# Antibody Fv design against ABHD14B

The target is ABHD14B, a putative protein-lysine deacylase. The site is formed mostly by loops, with a few helical residues alongside, and mixes hydrophobic and charged side chains.

Target sequence: MSVLLLHGIRFSSENWLHIGTLETLARAGCRAVAIDLPGLGQSKSAEAPAPVGELAPASFLKGVCEQLGLGPVVVISPSLSGMYSLPFLLQHQALVRAYVPVAPICTDRFTAEQYQSVTVPSLIVYGDQDAQLGEASLRNLSNLSNHSVVVMKGAGHPCYLDDPDTWHKALTGFLNTL

Starting Fv: VH: QVQLVQSGAEVKKPGASVKVSCKASGYTSTSLPISWVRQAPGQGLEWMGVIFRSGVTLYAQKLQGRVTMTTDTSTSTAYMELRSLRSDDTAVYYCARDISFRLGVWGQGTTVTVSS VL: DIQMTQSPSSLSASVGDRVTITCRASEDILDYLSWYQQKPGKAPKLLIYATDNLQTGVPSRFSGSGSGTDFTLTISSLQPEDFATYYCQQSLYYDTFGQGTKLEIK

Backbone model:
Amino acid sequence: MSVLLLHGIRFSSENWLHIGTLETLARAGCRAVAIDLPGLGQSKSAEAPAPVGELAPASFLKGVCEQLGLGPVVVISPSLSGMYSLPFLLQHQALVRAYVPVAPICTDRFTAEQYQSVTVPSLIVYGDQDAQLGEASLRNLSNLSNHSVVVMKGAGHPCYLDDPDTWHKALTGFLNTL
Amino acid sequence: QVQLVQSGAEVKKPGASVKVSCKASGYTSTSLPISWVRQAPGQGLEWMGVIFRSGVTLYAQKLQGRVTMTTDTSTSTAYMELRSLRSDDTAVYYCARDISFRLGVWGQGTTVTVSS
Amino acid sequence: DIQMTQSPSSLSASVGDRVTITCRASEDILDYLSWYQQKPGKAPKLLIYATDNLQTGVPSRFSGSGSGTDFTLTISSLQPEDFATYYCQQSLYYDTFGQGTKLEIK
């Protein structure tokens, strides 16, 4: 099972290594790849395909998966990365094994009917201290036809950085259902 | 209910280091993120960085390489160390509980004076 | 870095006045804007987060508005305890504070 890990605007792929998510996925038998999004992390010189807050082309993550030799992937998508993962999910759901949104942006850019057309198993994750993006993203993403929800008590917007143990338990529990 | 109590004032020479502590009391551990903010005399607030419960840190770009933030969960204490001090590092240093980038609880401040 | 510019840098007002302080970001910061109050010799106090959410325990005379690059703090009826310096803060990318607005008694 291949896993593609994205990140939020203040962060990078290195955070997944630091908190042990890459190790956790490897122990579960997954091929995990964490990338730095254009203009961020180690990709600061790369031109972003869209301004922050606007949808990226669905072909962007499709191209990333093709170049890395990734088949259908589990996509872990916090915050900023919603601008990349949501178009990819909606246009190319055959390339998505499962979707793990973590309080992503841009969830209001699609209709309830569009979300309902997605059959990809999804785990919606957010911190209960994340009143803005957490609640808004849940409201919109609850239209996904095949989803479950984990609300992380006491966690803020980067909830996986606030409580990695609860995050890893939720993630591995979800992956075991696939 | 949560209080953040910081270490006392420090006087340092240029080129030295300072390590300020921030102890949480009256509630559970320092597992919550702590940000550090400084304020030079007569100046505004300057964010220095944050340390998350996971140990992940983000530092202000101008302080990269000079600052280290750590925690000791057994004592519910966060630390900020600033190295290679200069006279323009003279400031009051605050710690604050940072939840989802909201600084809702602040320490009392620690005055650090750097003079030759 | 995202620059935060407050206006005015200082103002004088009387108890009971309606006061408006503005904050402008050099880049779009969505709704990642907070307001703090600081009195001399004290640590700052959070008033408003995410543009318009009132922090617990803060009086309802404080309100926030705006989006994108332009934000406003409003105090609907000044009280004696409201004379302080006010700071805005963006938290989208590497937290940046505005330079402050000093509110003085007239």

Numbering runs sequentially along each chain, not by an antibody scheme. Binder residues are marked VH or VL, and unmarked residues belong to the target. All structures and binding outcomes here are computed, not measured. The starting Fv is the first lead.

## Trial 1: VH S54L and VH R102S

VH S54 in CDR-H2 hydrogen-bonds to the L161 backbone and rests against P164. VH R102 in CDR-H3 bonds to the Q129 backbone. Introduced into the current lead, VH S54L and VH R102S produce a predicted loss in binding.

The leucine contacts I19 and P164 but loses the bonds to L161, while the new serine only grazes Q132. Either lost backbone anchor could be responsible.

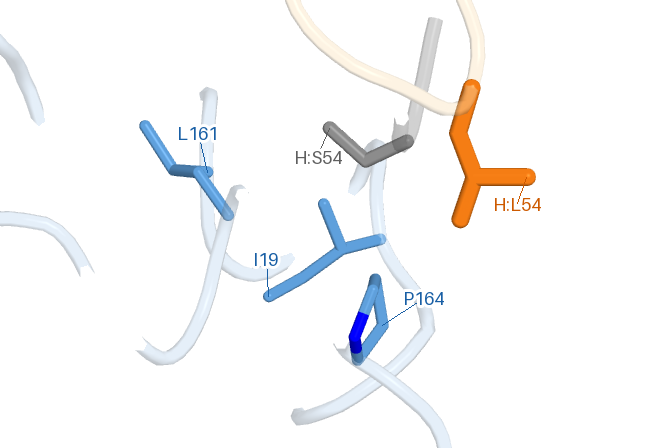
VH S54L near I19, L161 and P164, with the old side chain gray, the new one orange and target residues blue. The close-ups each come from a single predicted structure, whose polar contacts are dashed; a bond that most other predictions lack is treated as absent in the text.

## Trial 2: VL Y93E and VL D95R

In CDR-L3, VL Y93 lies against I9 and VL D95 forms a salt bridge with R10. With VL Y93E and VL D95R, predicted binding comes out far weaker than for the current lead.

The variant has no reliable pose. Placing a charge beside hydrophobic I9 and an arginine opposite R10 are both plausible causes.

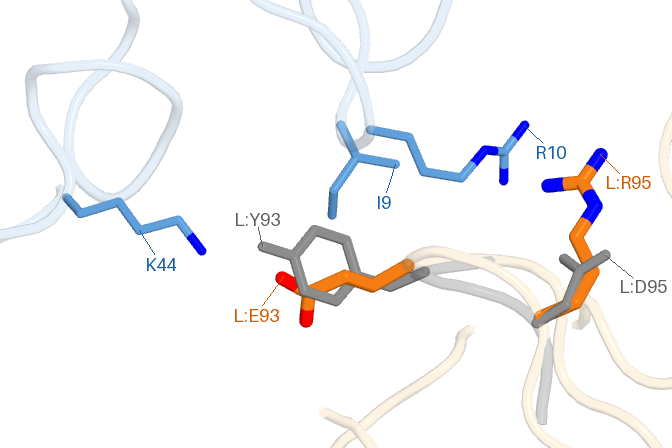
VL Y93E and VL D95R with I9, R10 and K44.

## Trial 3: VL D31T and VL S91G

VL D31 hydrogen-bonds to Q132, and the backbone of VL S91 bonds to R10. Together, VL D31T and VL S91G are predicted to be favorable for binding.

The threonine only brushes Q132 and the glycine makes no lasting contact. However, the VL Y93 backbone now bonds to R10, and VH F101 trades R10 for H157. Glycine may let CDR-L3 settle differently, though the contacts do not clearly explain the gain. Both substitutions carry forward.

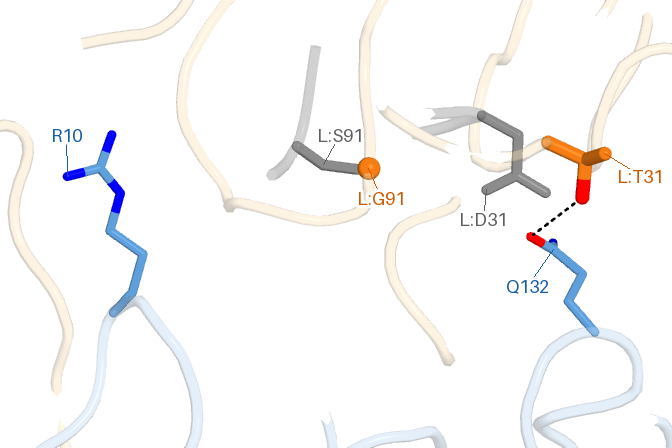
VL D31T and VL S91G with R10 and Q132.

## Trial 4: VH L58I and VH I99Q

VH L58 sits against R10 and F11, and VH I99 against Q129. With VH L58I and VH I99Q, the modelled complex seems more loosely bound.

VH I58 keeps the same partners, and VH Q99 hydrogen-bonds to Q129. That bond may not repay the lost nonpolar contact, since water can also satisfy a glutamine. The lead is unchanged.

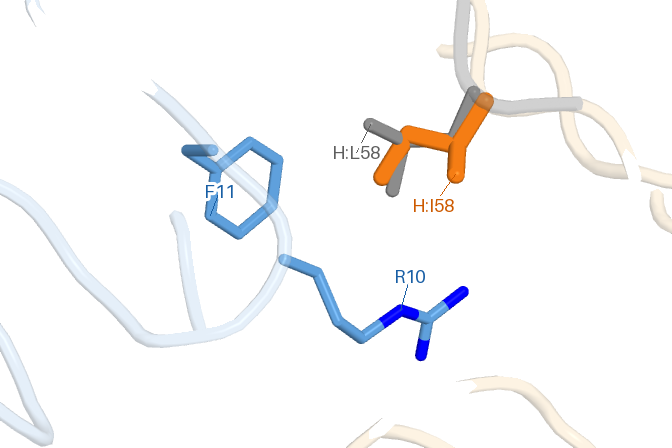
VH L58I with R10 and F11.

## Trial 5: VH S54F and VL A50H

VH S54 bonds to the L161 backbone, and VL A50 starts out against Q132. Introduced into the current lead, VH S54F and VL A50H produce a large predicted loss in binding.

No dependable pose emerges. Each substitution puts a ring where a small residue approaches the target, so crowding at either position is plausible.

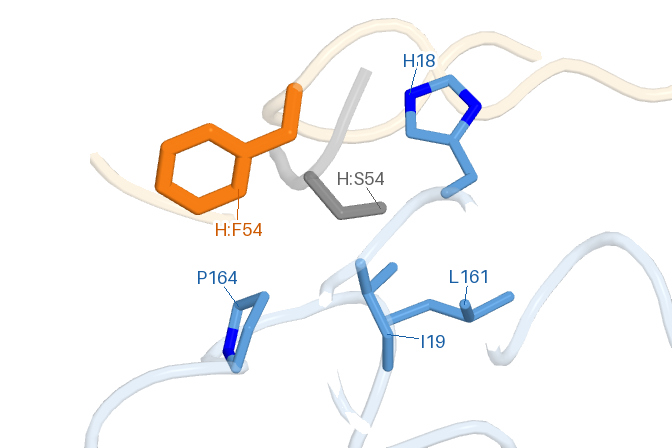
VH S54F laid onto the earlier design's pose, with H18, I19, L161 and P164.

## Trial 6: VL L92I and VL D95Y

VL L92 makes light contact with I9, and VL D95 pairs with R10. With VL L92I and VL D95Y, computed binding comes out much weaker than for the current lead.

The isoleucine just grazes I9 and R10. The tyrosine lies against R10 and hydrogen-bonds to it, but the salt bridge is gone, as is the bond from the VL Y93 backbone. A neutral partner probably serves R10 less well than a carboxylate.

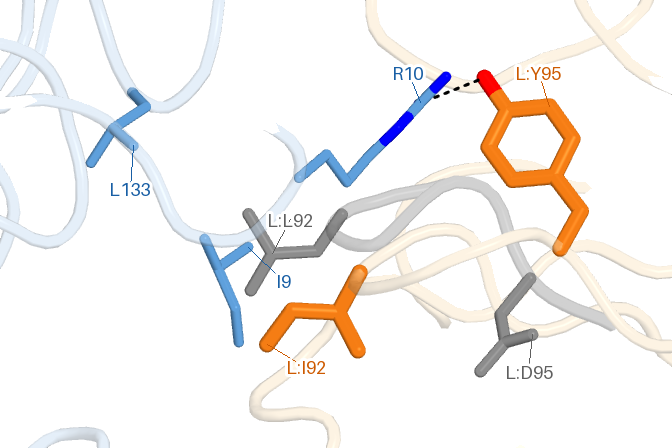
VL L92I and VL D95Y with I9, R10 and L133.

## Trial 7: VH F101L and VL D95N

VH F101 rests on H157 and P158, while VL D95 offsets the charge of R10. The combination of VH F101L and VL D95N is predicted to be strongly unfavorable for binding.

The leucine scarcely reaches H157, and the asparagine holds no steady contact. Asparagine is close to aspartate in shape, so its disengagement suggests that charge matters here. Losing the aromatic ring may cost just as much.

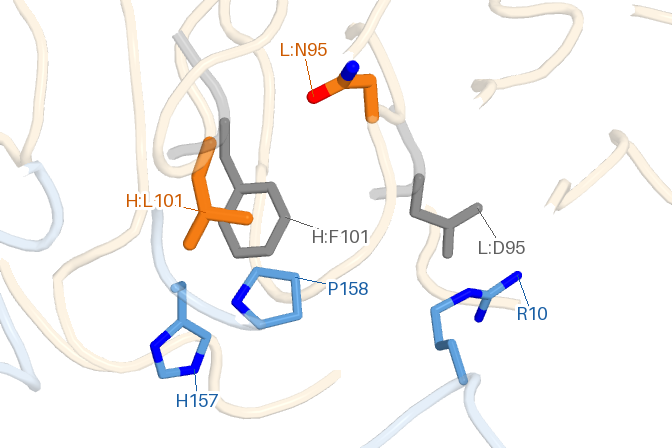
VH F101L and VL D95N with R10, H157 and P158.

## Trial 8: VH L58E and VL Y32F

VH L58 touches R10 and F11, and VL Y32 in CDR-L1 touches Q132 and L133. With VH L58E and VL Y32F, the modelled complex seems more tightly bound.

The glutamate gives up F11 but joins VL D95 in salt-bridging R10. The phenylalanine keeps the tyrosine's partners and adds H157, while VH S100 gains hydrogen bonds to Q132. Better charge pairing and a snugger ring could each contribute. Both substitutions enter the lead.

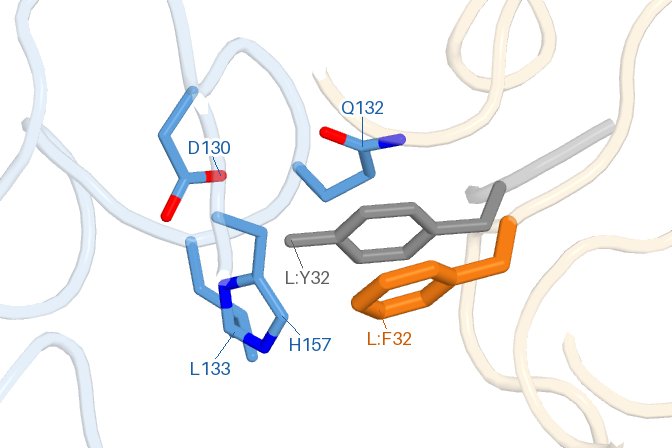
VL Y32F with D130, Q132, L133 and H157.

## Trial 9: VH R53L and VL F32L

VH R53 lies against D162 and salt-bridges D163. VL F32 contacts Q132, L133 and H157. Introduced into the current lead, VH R53L and VL F32L produce a steep drop in predicted binding.

The variant cannot be placed reliably. Leucine offers the acidic patch no countercharge and lacks phenylalanine's flat face, so either change may be at fault.

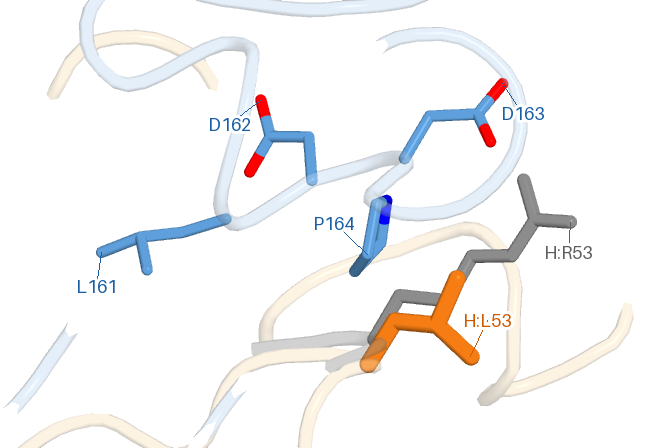
VH R53L with L161, D162, D163 and P164.

## Trial 10: VH G55L and VL L92F

VH G55 brushes H18, and VL L92 now rests against I9. With VH G55L and VL L92F, predicted binding comes out stronger than for the current lead.

VH L55 still only brushes H18, whereas VL F92 spans I9 and V52. Nearby, VL Y93 gains contact with R10 and the VL Y94 backbone bonds to it. Fuller coverage of the hydrophobic patch is the likelier explanation, although neither substitution is tested alone. Both are kept.

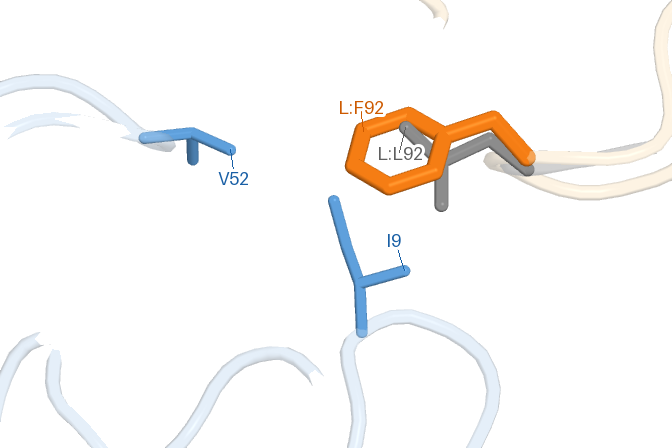
VL L92F with I9 and V52.

## Trial 11: VH S54W and VL F32S

VH S54 nestles among I19, L161 and P164, bonded to the L161 backbone. VL F32 covers Q132, L133 and H157. Together, VH S54W and VL F32S are predicted to be highly unfavorable for binding.

No trustworthy pose results. Tryptophan probably overfills the serine's niche, and serine may leave a gap where the VL ring sits.

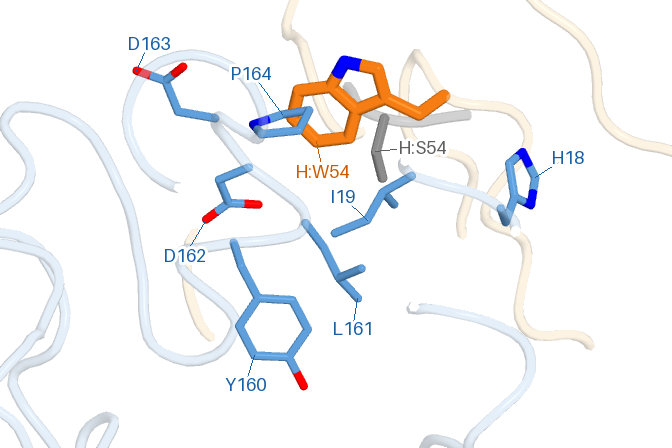
VH S54W laid onto the earlier design's pose, with H18, I19 and Y160 through P164.

## Trial 12: VL I29V and VL Q55H

Neither VL I29 nor VL Q55 makes sustained contact with the target. With VL I29V and VL Q55H, the modelled complex seems about as tightly bound as before.

The new residues also stay clear of the target, which probably explains the neutral result. Neither is carried forward.

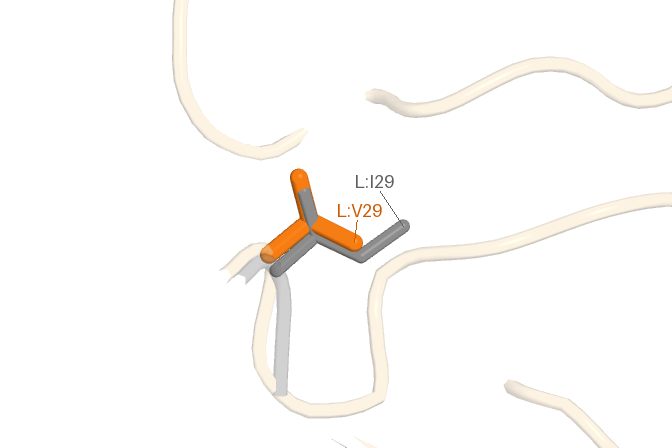
VL I29V, with no target residue close enough to draw.

## Trial 13: VH R53L and VH S100I

VH R53 leans on D162. VH S100 touches G156 and hydrogen-bonds to Q132 and the H157 backbone. Introduced into the current lead, VH R53L and VH S100I produce a large predicted loss in binding.

The pose is too uncertain to read. Isoleucine has no hydroxyl and may be too bulky beside G156. However, VH R53L also features in the large loss of trial 9 and could suffice alone.

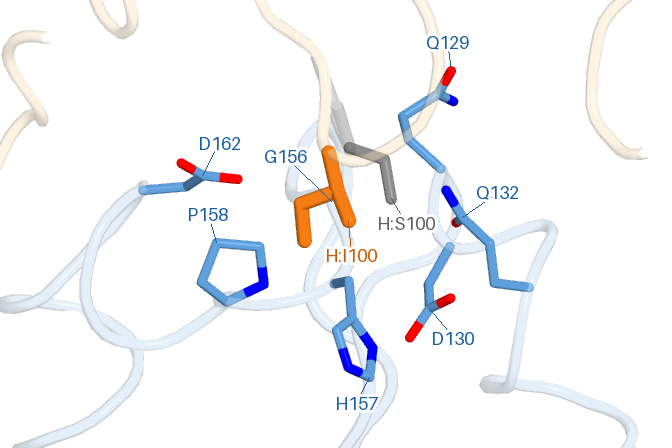
VH S100I laid onto the earlier design's pose, with Q129, D130, Q132, G156, H157, P158 and D162.

## Trial 14: VH E58Q and VL F32W

VH E58 salt-bridges R10, and VL F32 meets Q132, L133 and H157. With VH E58Q and VL F32W, computed binding comes out weaker than for the current lead.

The glutamine hydrogen-bonds to R10 and touches F11, but the charge pair is lost. The tryptophan keeps the same partners, yet VH S100 loses Q132 and G156 as VL T31 bonds to Q132 instead. The larger ring may displace CDR-H3.

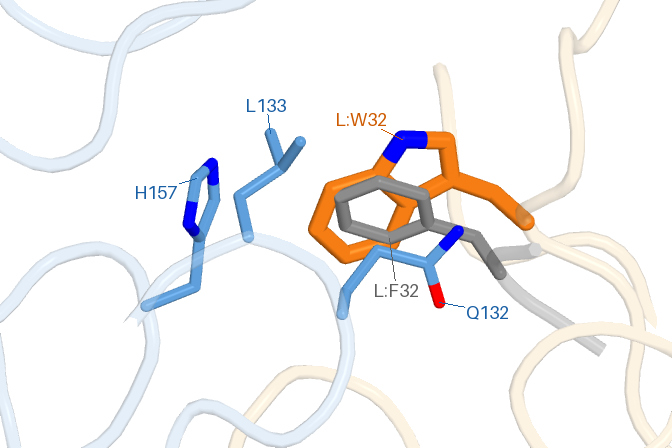
VL F32W with Q132, L133 and H157.

## Trial 15: VH S54P and VH R102E

VH S54 bonds to the L161 backbone, and VH R102 bonds to the backbone and side chain of Q129. The combination of VH S54P and VH R102E is predicted to be unfavorable for binding.

The proline makes no lasting contact, and the glutamate bonds to Q132 instead of Q129. Proline lacks both a hydroxyl and a backbone NH, which likely removes the L161 anchor, though the loss of Q129 may also count.

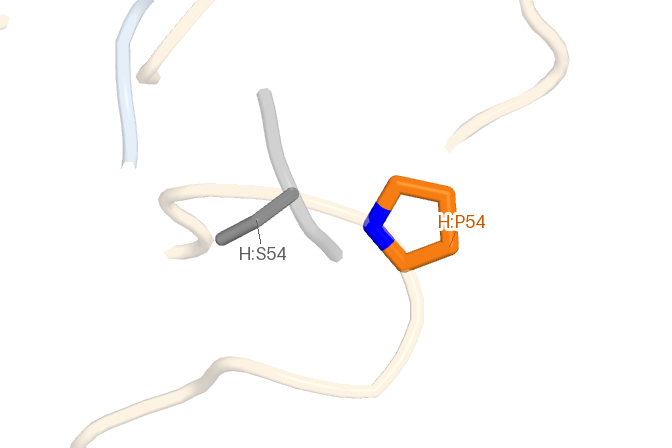
VH S54P, with the old binder laid onto the new pose and no target residue close enough to draw.

## Final design

The best design is the lead from trial 10, carrying VH G55L and L58E with VL D31T, Y32F, S91G and L92F. It is predicted to bind far better than the starting Fv, and its interface is modelled with confidence.

Final Fv: VH: QVQLVQSGAEVKKPGASVKVSCKASGYTSTSLPISWVRQAPGQGLEWMGVIFRSLVTEYAQKLQGRVTMTTDTSTSTAYMELRSLRSDDTAVYYCARDISFRLGVWGQGTTVTVSS VL: DIQMTQSPSSLSASVGDRVTITCRASEDILTFLSWYQQKPGKAPKLLIYATDNLQTGVPSRFSGSGSGTDFTLTISSLQPEDFATYYCQQGFYYDTFGQGTKLEIK

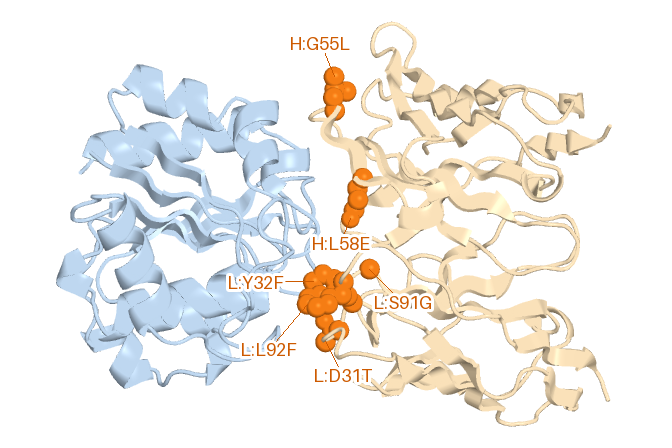
The final complex, with the target pale blue, the binder pale orange and side chains that differ from the start as orange spheres.

## What the target wants

Substitutions come in pairs throughout, so preferences at single positions are inferences. The predictions favor surrounding R10 with carboxylates at VH 58 and VL 95, supported by CDR-L3 backbone hydrogen bonds. They favor phenylalanine at VH 101 against F11, H157 and P158, at VL 32 against Q132, L133 and H157, and at VL 92 over I9 and V52.

Close approaches to the target backbone appear to suit serine, at VH 54 beside L161 and at VH 100 beside G156 and H157. Arginine is favored at VH 53 near D162 and D163, and at VH 102 for Q129.

The predictions argue against bulk or proline at VH 54, against neutralizing or reversing the charges facing R10, and against shrinking or enlarging the ring at VL 32. A new hydrogen bond does not by itself signal better predicted binding, particularly when it replaces a salt bridge.